# A nanobody on the strand and helix of a receiver domain

The surface covered by this nanobody lay on the response regulator receiver domain protein from Hoeflea. It combined a β-strand, whose backbone offered hydrogen-bonding partners, with a short helical turn and a long, alanine-rich helix near the C-terminus.

Target sequence: MHHQTGSILVLEDQPLIALDLEELLSGAGFDNLTLLSSCAEAESWLKSNRPDAAILDINLRDGECTEVAHILAARSIPFIIHSGNLKAEADSVFLRGTWIAKPAQPHALLTALHISLAASEAARSD

Starting nanobody: DVQLQESGGGLVQAGGSLRLSCAASGSILSFNNLGWWRQAPGKEREFVARILNGVDTVLADSVKGRFTISIDSAENTLALQMNRLKPEDTAVYYCFAIINDVYWGQGTQVTVSS

Co-folded model of the target and the binder:
Amino acid sequence: MHHQTGSILVLEDQPLIALDLEELLSGAGFDNLTLLSSCAEAESWLKSNRPDAAILDINLRDGECTEVAHILAARSIPFIIHSGNLKAEADSVFLRGTWIAKPAQPHALLTALHISLAASEAARSD
Amino acid sequence: DVQLQESGGGLVQAGGSLRLSCAASGSILSFNNLGWWRQAPGKEREFVARILNGVDTVLADSVKGRFTISIDSAENTLALQMNRLKPEDTAVYYCFAIINDVYWGQGTQVTVSS
């Protein structure tokens, strides 16, 4: 198992799903995880923190987290949308993320995360 | 189920060009995230390029200015135009597509001789 050095923000309000994501990511070597359960928490956390990537459920109890997606996109932080339902009328900012629908195969989510991190590293190079 | 098939690889002299294509069994425009990875002998797979929602492109630093990624909707293919090839570009090139899962092609060999 290779140790991963990236910080990952996970936004998920269903406790069993959040636990599954934490176990998956930790088992893959991601030791720097921030798990939050509301759009408001994520917005507040992002004021002082920068993750290397995020995994978002965009339909939380306190809304669609459209502002979280805007913050991430504006800061060029890659994000995966891990949601059970993507509405046709959803804000176009969500097109700036990689879509993996629930339920996801564990390996697919990890692979999408690795691709997103690699693409972000490439984008930051001159 | 999604199937991807690469073509266009081969042997080329340094400084030459190749164009890789990746054909998809479904509509190429339905994929949120499309791209290319490569694996040189004895090395881990490395990111080459991706295009997000048909418009947002990123290329690895090692290929910027030499490679171009694009979608050919008429042919239903993802393309990688590779110019000014170097021996260090020698690798098996894999296309990938993401929608609800991550799909990979079988790979196509590119060999750049000095």
């Amino acid at each position: 198992m290779h140790h991963q050095t990236g910080s990952i923000l996970v936004l998920e309000d269903q406790p069993l799903i959040a636990l599954d994501l934490e176990e998956l990511l930790s088992g893959a070597g991601f030791d720097n995880l921030t798990l939050l359960s509301s759009c408001a928490e994520a917005e507040s956390w992002l004021k002082s923190n920068r993750p290397d990537a995020a995994i978002l459920d965009i339909n939380l109890r306190d809304g669609e987290c459209t502002e979280v997606a805007h913050i991430l996109a504006a800061r060029s932080i890659p994000f995966i949308i891990h949601s059970g339902n993507l509405k046709a009328e959803a804000d176009s900012v969500f097109l700036r993320g990689t879509w993996i629908a629930k339920p996801a195969q564990p390996h697919a989510l990890l692979t999408a995360l690795h691709i997103s991190l690699a693409a972000s590293e490439a984008a930051r190079s001159d | 189920d999604v199937q991807l098939q690469e073509s266009g690889g081969g042997l080329v002299q340094a400084g030459g060009s190749l164009r890789l294509s990746c054909a998809a069994s479904g509509s190429i425009l339905s994929f949120n995230n499309l791209g290319w990875w490569r694996q040189a002998p004895g090395k881990e797979r490395e990111f080459v390029a991706r295009i997000l929602n048909g418009v947002d492109t990123v290329l690895a630093d090692s290929v910027k200015g030499r490679f171009t990624i694009s979608i050919d909707s008429a042919e239903n293919t993802l393309a990688l135009q590779m110019n000014r090839l170097k021996p260090e570009d020698t690798a098996v090139y894999y296309c990938f597509a993401i929608i609800n899962d991550v799909y990979w092609g079988q790979g196509t060999q590119v060999t750049v001789s000095s």

Residues are numbered sequentially along each chain, not by an antibody scheme. All structures and rankings here were computed, and no affinity was measured.

At the outset, the binder's CDR1 lay against the target strand at Thr98 and Trp99, and CDR2 reached target Leu95 and Arg96. CDR3 bridged the strand and the long helix, which also met the binder's framework residues Trp37 and Phe47. Each mutant was compared with the parent sequence, meaning the best design up to that point.

## 1. D101V

The CDR3 change D101V ranked far worse. Binder Asp101 had only skirted target Ile100, Gln105, His107 and Ala108, and valine kept just a slight contact with Ala108. Such light contacts did not explain the size of the loss. The aspartate may have supported a loop shape that β-branched valine could not.

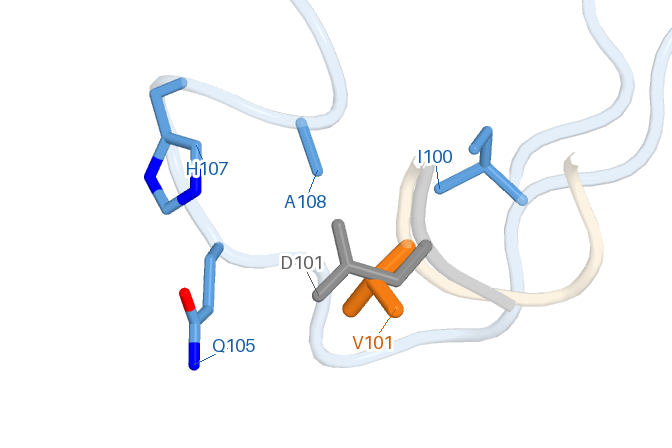
D101V near target Ile100, Gln105, His107 and Ala108, with the old side chain gray, the new one orange and target residues blue. The close-ups each come from a single predicted structure, whose polar contacts are dashed; only those that persist from model to model count as bonds in the text.

## 2. N33P

With N33P in CDR1, the ranking was about the same. Binder Asn33 had hydrogen-bonded to target Thr98, whereas proline simply rested against it. Binder Asn100 gained a backbone bond with target Trp99, while contacts with target Leu95, Gly97 and Ala112 were lost. The hydrogen bond from position 33 appeared replaceable in this setting.

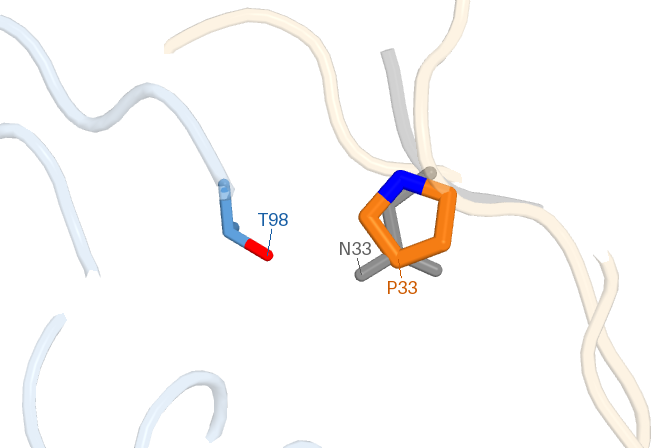
N33P beside target Thr98.

## 3. I98K

I98K, in CDR3, sharply lowered predicted affinity. Binder Ile98 had fitted against target Thr98 and Ala112, between strand and helix, and the lysine mutant could not be placed reliably on the target. Burying a charge in this largely nonpolar space was the likely cost.

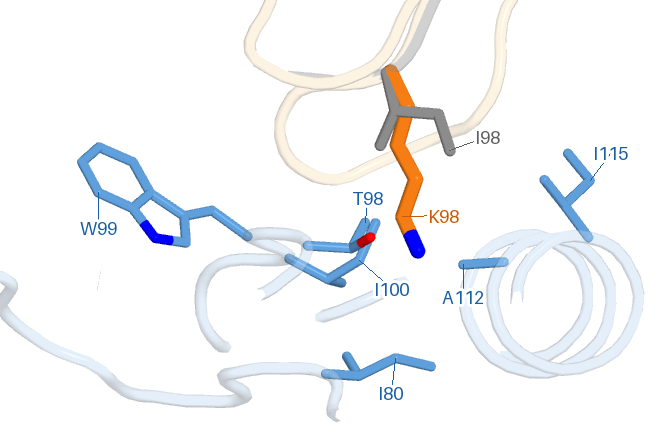
I98K superimposed on the parent's pose, among target Ile80, Thr98, Ile100, Ala112 and Ile115.

## 4. N32D+D101P

The mutant N32D+D101P, altered in CDR1 and CDR3, ranked far worse and yielded no dependable model of the complex. Binder Asn32 had hydrogen-bonded to the backbone of target Gly97 and Trp99. Aspartate lacks its amide donor, and proline could have distorted CDR3 at the lightly contacting position 101. Either change might have been responsible.

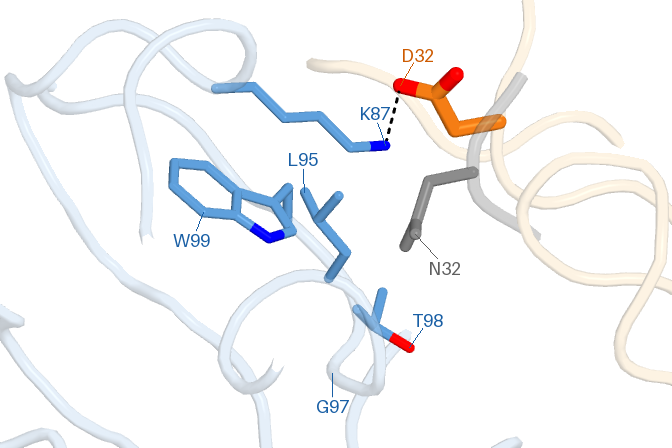
N32D with target Leu95, Gly97, Thr98 and Trp99.

## 5. R50K

Under R50K, in CDR2, predicted affinity fell steeply. Binder Arg50 had merely grazed target Ala119, yet the mutant's placement became uncertain. The contacts offered little explanation. Since lysine kept the charge, arginine's reach or its broad guanidinium group may have mattered.

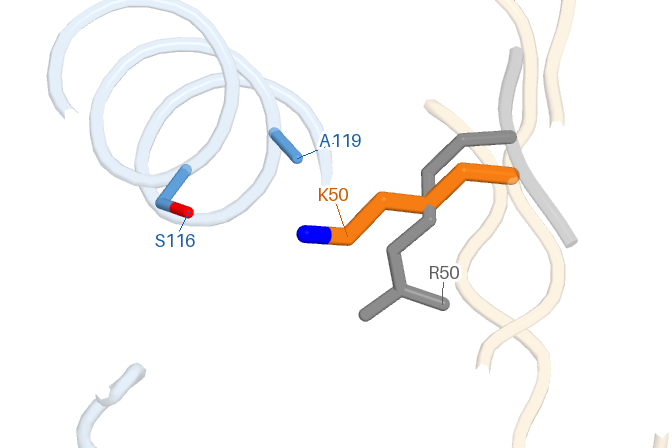
R50K near target Ser116 and Ala119.

## 6. N32V

N32V, in CDR1, ranked far worse, with no trustworthy binding geometry. Valine's side chain could not reproduce the hydrogen bonds from binder Asn32 to the backbone of target Gly97 and Trp99. This suggested that the strand edge needed a polar partner.

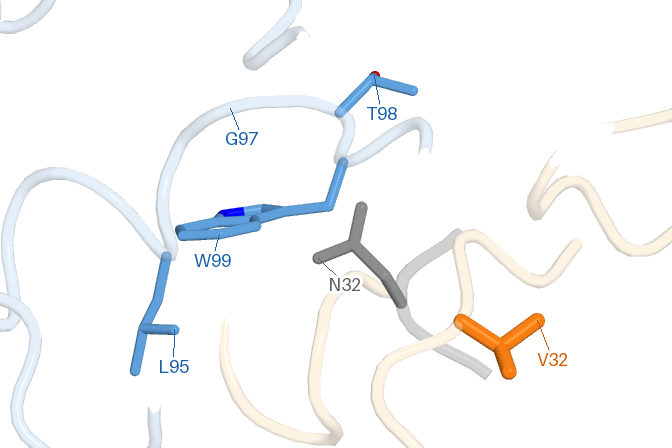
N32V beside target Leu95, Gly97, Thr98 and Trp99.

## 7. I98M

The CDR3 mutant I98M ranked worse. Methionine kept isoleucine's contact with target Ala112 and reached Ile115, but gave up Thr98. Binder Val102 also lost its packing against target Ala108. Nonpolar character alone seemed insufficient, and isoleucine's branched shape probably spanned strand and helix better.

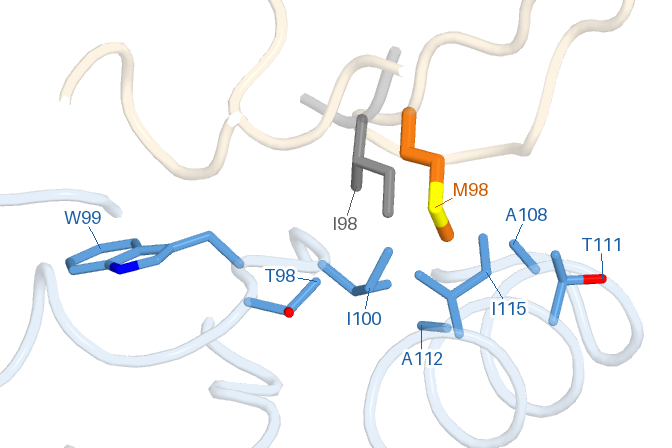
I98M among target Thr98, Ile100, Ala112 and Ile115.

## 8. N32S

N32S left predicted affinity essentially unchanged. In CDR1, serine preserved the hydrogen bond to the backbone of target Trp99 and the packing against that residue, but lost asparagine's contacts with Gly97 and Thr98. Binder Asn53 picked up bonds to target Lys87 and the Gly97 backbone. A small hydroxyl apparently sufficed where valine had not. The starting design remained the parent sequence.

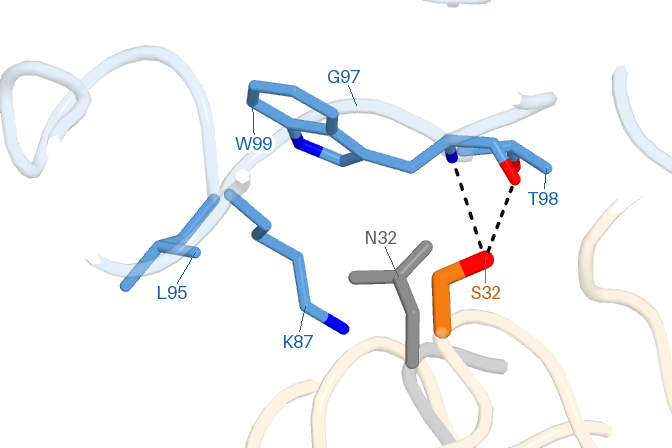
N32S with target Lys87, Gly97, Thr98 and Trp99.

## 9. F96Y

With F96Y, at the base of CDR3, predicted affinity rose. Both aromatic rings lay against target Ile115, and the added hydroxyl made no evident hydrogen bond to the target. Elsewhere, the bond to the backbone of target Gly97 passed from binder Asn32 to Asn53. These contacts did not clearly account for the gain. The mutant became the parent sequence.

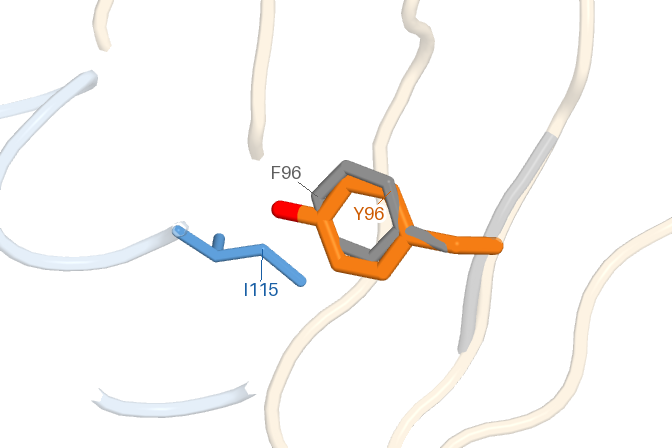
F96Y against target Ile115.

## 10. N100W

The CDR3 change N100W ranked better and was carried forward. In the parent sequence, binder Asn100 had hydrogen-bonded to the backbone of target Ala101. Tryptophan spread across target Leu86, Trp99, Ile100 and Ala101, while its main chain paired with those of Trp99 and Ala101. The broad indole probably covered nonpolar surface that asparagine had left open.

Binder Asn32 also took back the target Gly97 bond from Asn53. On the helix, binder Val58 gained contact with target Ala122, and binder Trp104 with target Thr111.

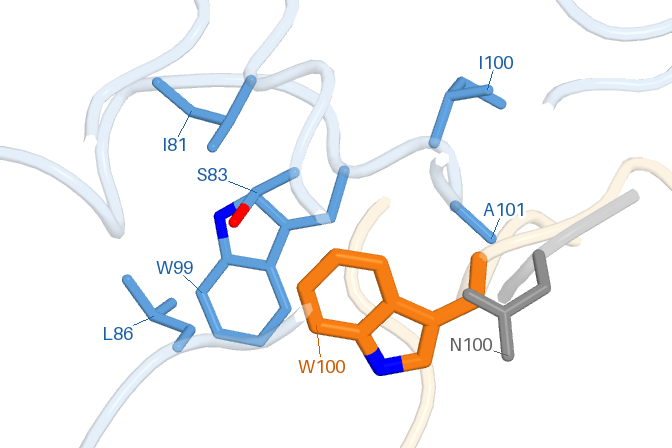
N100W among target Ile81, Ser83, Leu86, Trp99, Ile100 and Ala101.

## 11. N33D+N53S

N33D+N53S, spanning CDR1 and CDR2, raised predicted affinity and joined F96Y and N100W in the parent sequence. Binder Asp33 kept the hydrogen bond to target Thr98 and added packing against it. Binder Ser53, like the asparagine before it, touched target Leu95 and bonded to its backbone.

Binder Arg50 now hydrogen-bonded to target Thr98 and Ser116, and binder Leu52 reached target Gly97. The new carboxylate may have helped orient the arginine, but neither change was tested alone, so neither could be credited separately.

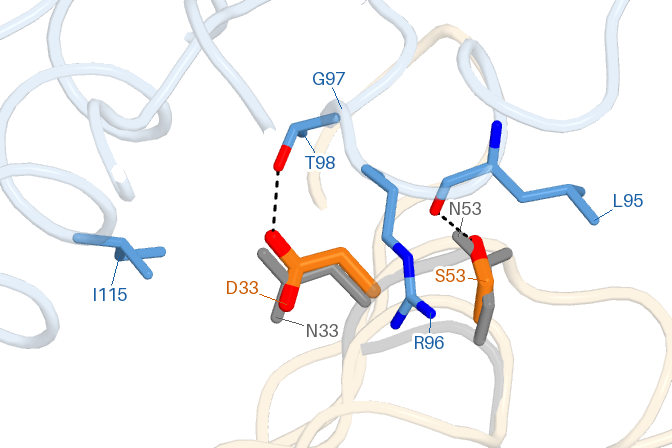
N33D+N53S with target Leu95, Arg96, Gly97, Thr98 and Ile115.

## 12. S53L

S53L, in CDR2, ranked worse. Leucine still touched target Leu95 but could not make serine's hydrogen bond to its backbone, and binder Asn32 lost its packing against target Thr98. Asparagine and serine had both supplied the Leu95 bond, which was probably worth more than extra hydrocarbon.

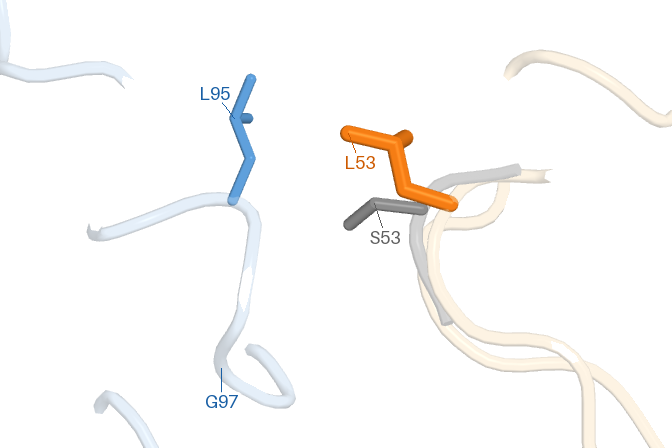
S53L beside target Leu95 and Gly97.

## 13. N32V+D33N

For the CDR1 pair N32V+D33N, predicted affinity dropped sharply, and no reliable complex emerged. Valine removed the side chain that bonded to the backbone of target Gly97 and Trp99, while D33N restored the original partner of target Thr98. Valine was the likelier cause, given its effect alone on the starting design.

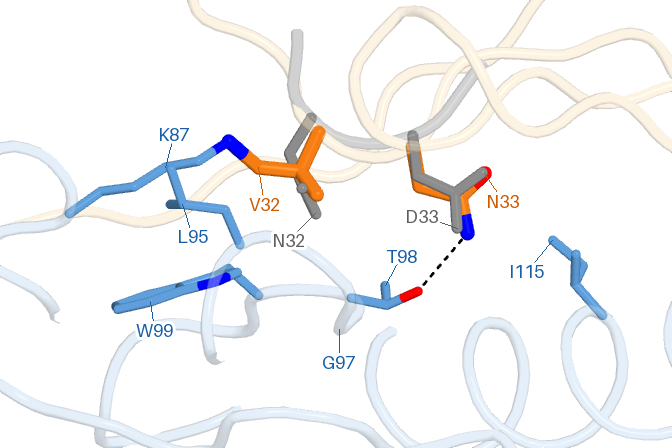
N32V+D33N near target Leu95, Gly97, Thr98 and Trp99.

## 14. L52P+V55I

The CDR2 mutant L52P+V55I ranked far worse. Binder Leu52 had leaned on target Arg96 and Gly97, whereas proline only brushed Leu95, Gly97 and Thr98. Binder Ile55 traded valine's faint contact with target Arg96 for packing against Leu95.

New contacts formed with target Lys87, Gly97 and Ile115, but binder Asn32 lost its bond to target Gly97, and binder Asp33 its bond to target Thr98. Proline may have reshaped the loop and unsettled CDR1, although its effect was not isolated.

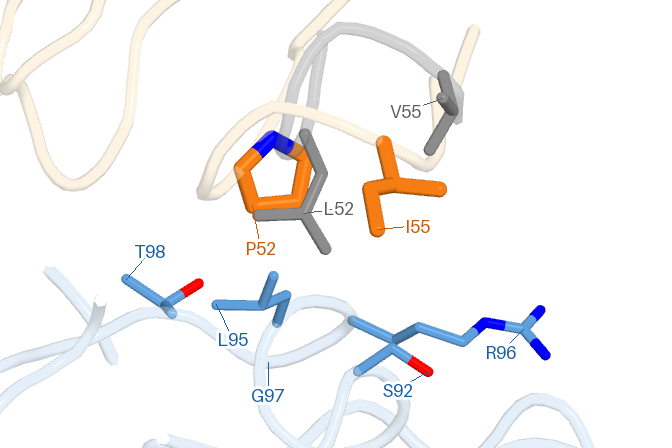
L52P+V55I with target Ser92, Leu95, Arg96, Gly97 and Thr98.

## 15. N32L

N32L, in CDR1, brought a large fall in predicted affinity. Leucine, though close to asparagine in size, made no hydrogen bonds to the strand and scarcely reached target Leu95 and Trp99. Binder Trp104 gained target Ile115, but contacts with target Gly97, Ala119 and Ala122 were lost elsewhere. Together with the valine and serine mutants, this pointed to hydrogen bonding as the main requirement at position 32.

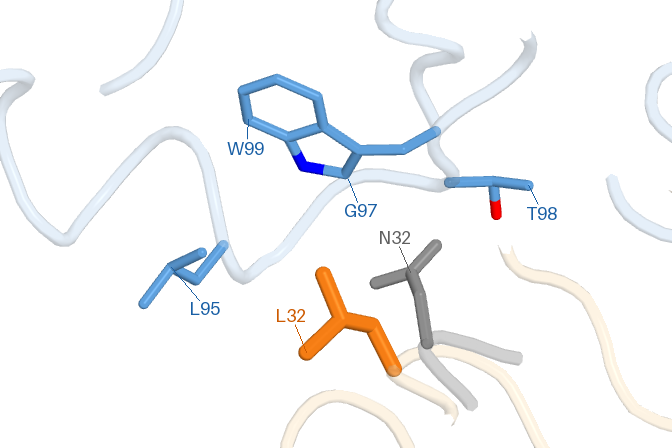
N32L near target Leu95, Gly97, Thr98 and Trp99.

## 16. Y96L+I98V

Y96L+I98V, both in CDR3, ranked far worse. Binder Leu96 still met target Ile115, and binder Val98 kept target Thr98 but no longer reached Ala112. Binder Phe47 lost target Ala118, and binder Leu52 lost target Arg96 and Gly97, while new hydrogen bonds formed at the end of the helix. Shrinking both side chains probably underfilled the center and let the binder shift, though their separate costs were unknown.

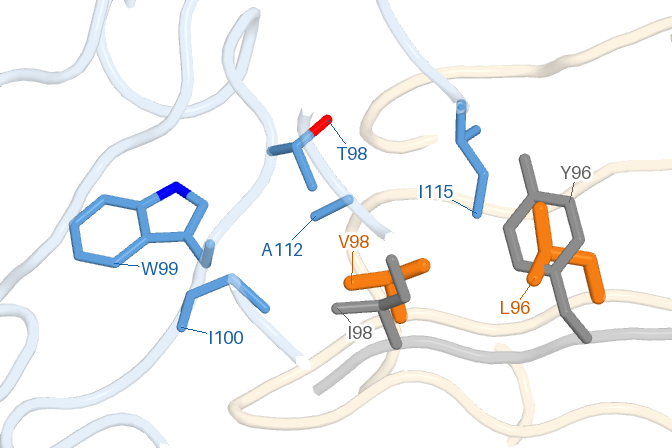
Y96L+I98V among target Thr98, Ile100, Ala112 and Ile115.

## 17. L59W

With L59W in CDR2, predicted affinity fell. Binder Leu59 had been at the fringe of target Ala122, and tryptophan was equally peripheral near Ala123. Binder Leu52 lost target Arg96 and Gly97, and binder Val58 lost target Ala123. The bulky ring found no surface to cover and may have disturbed CDR2 indirectly.

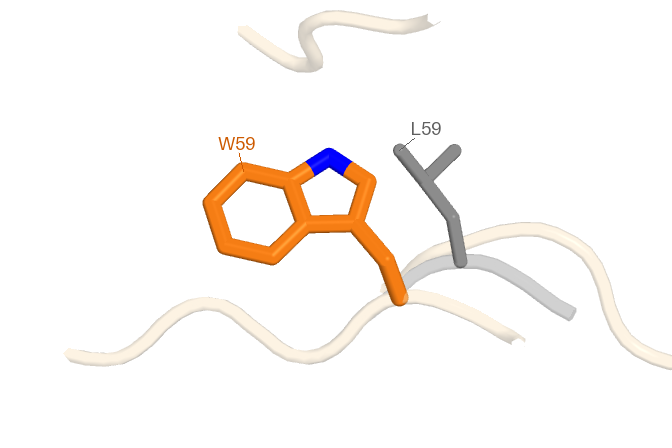
L59W, with no target residue close enough to be drawn.

## 18. L52Q+L59W

The CDR2 pair L52Q+L59W ranked far worse. Binder Gln52 exchanged leucine's packing against target Arg96 and Gly97 for a hydrogen bond to Thr98, while binder Trp59 only grazed target Ala122. Binder Arg50 lost its bonds to target Thr98 and Ser116, and binder Asp33 its packing against Thr98. The fall exceeded that of L59W alone, suggesting that glutamine added a cost, perhaps by competing with the arginine.

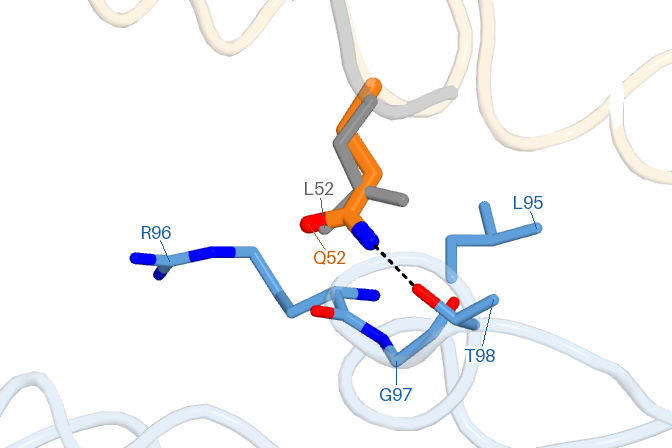
L52Q beside target Leu95, Arg96, Gly97 and Thr98.

## The best design and what the target favored

The best design was mutant 11, carrying N33D+N53S+F96Y+N100W. It ranked far better than the start, and its interface was predicted with confidence.

Final nanobody: DVQLQESGGGLVQAGGSLRLSCAASGSILSFNDLGWWRQAPGKEREFVARILSGVDTVLADSVKGRFTISIDSAENTLALQMNRLKPEDTAVYYCYAIIWDVYWGQGTQVTVSS

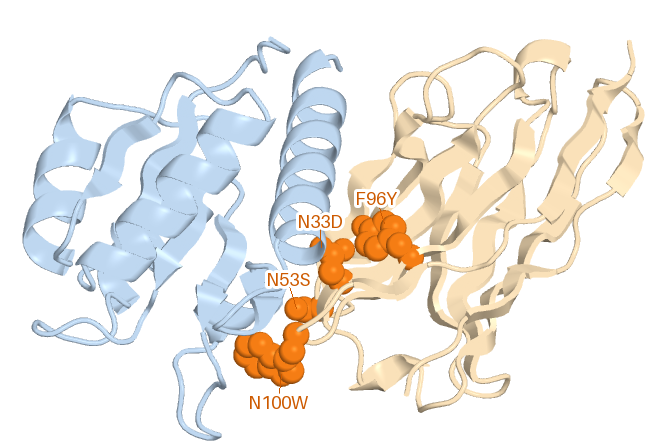
The whole final complex, with the target pale blue, the binder pale orange and side chains that differ from the start as orange spheres.

Along the target's strand and the preceding turn, the predictions favored small hydrogen-bond donors: asparagine or serine at binder position 32 for the Trp99 backbone, and at position 53 for the Leu95 backbone. Binder Asp33 and Arg50 met target Thr98, with the arginine also reaching Ser116, and binder Leu52 rested on target Arg96 and Gly97.

In CDR3, they favored closely fitted, largely nonpolar side chains: tyrosine at 96 against target Ile115, isoleucine at 98 between target Thr98 and Ala112, and tryptophan at 100 over the strand and Leu86. Binder Trp37, Phe47, Val58, Val102 and Trp104 covered the long helix, and salt bridges joined binder Asp56 to target Arg96 and binder Lys64 to target Asp126, although none of these positions was varied.

The predictions argued against valine or leucine at binder position 32, leucine at 53, lysine or methionine at 98, and tryptophan at 59. Replacing Leu52 or shrinking 96 and 98 also fared badly, though only in paired changes. Even light contact did not make a position free to change, as R50K and D101V showed. Overall, the models favored polar partners for the target's exposed backbone, and nonpolar bulk only where there was target surface to receive it.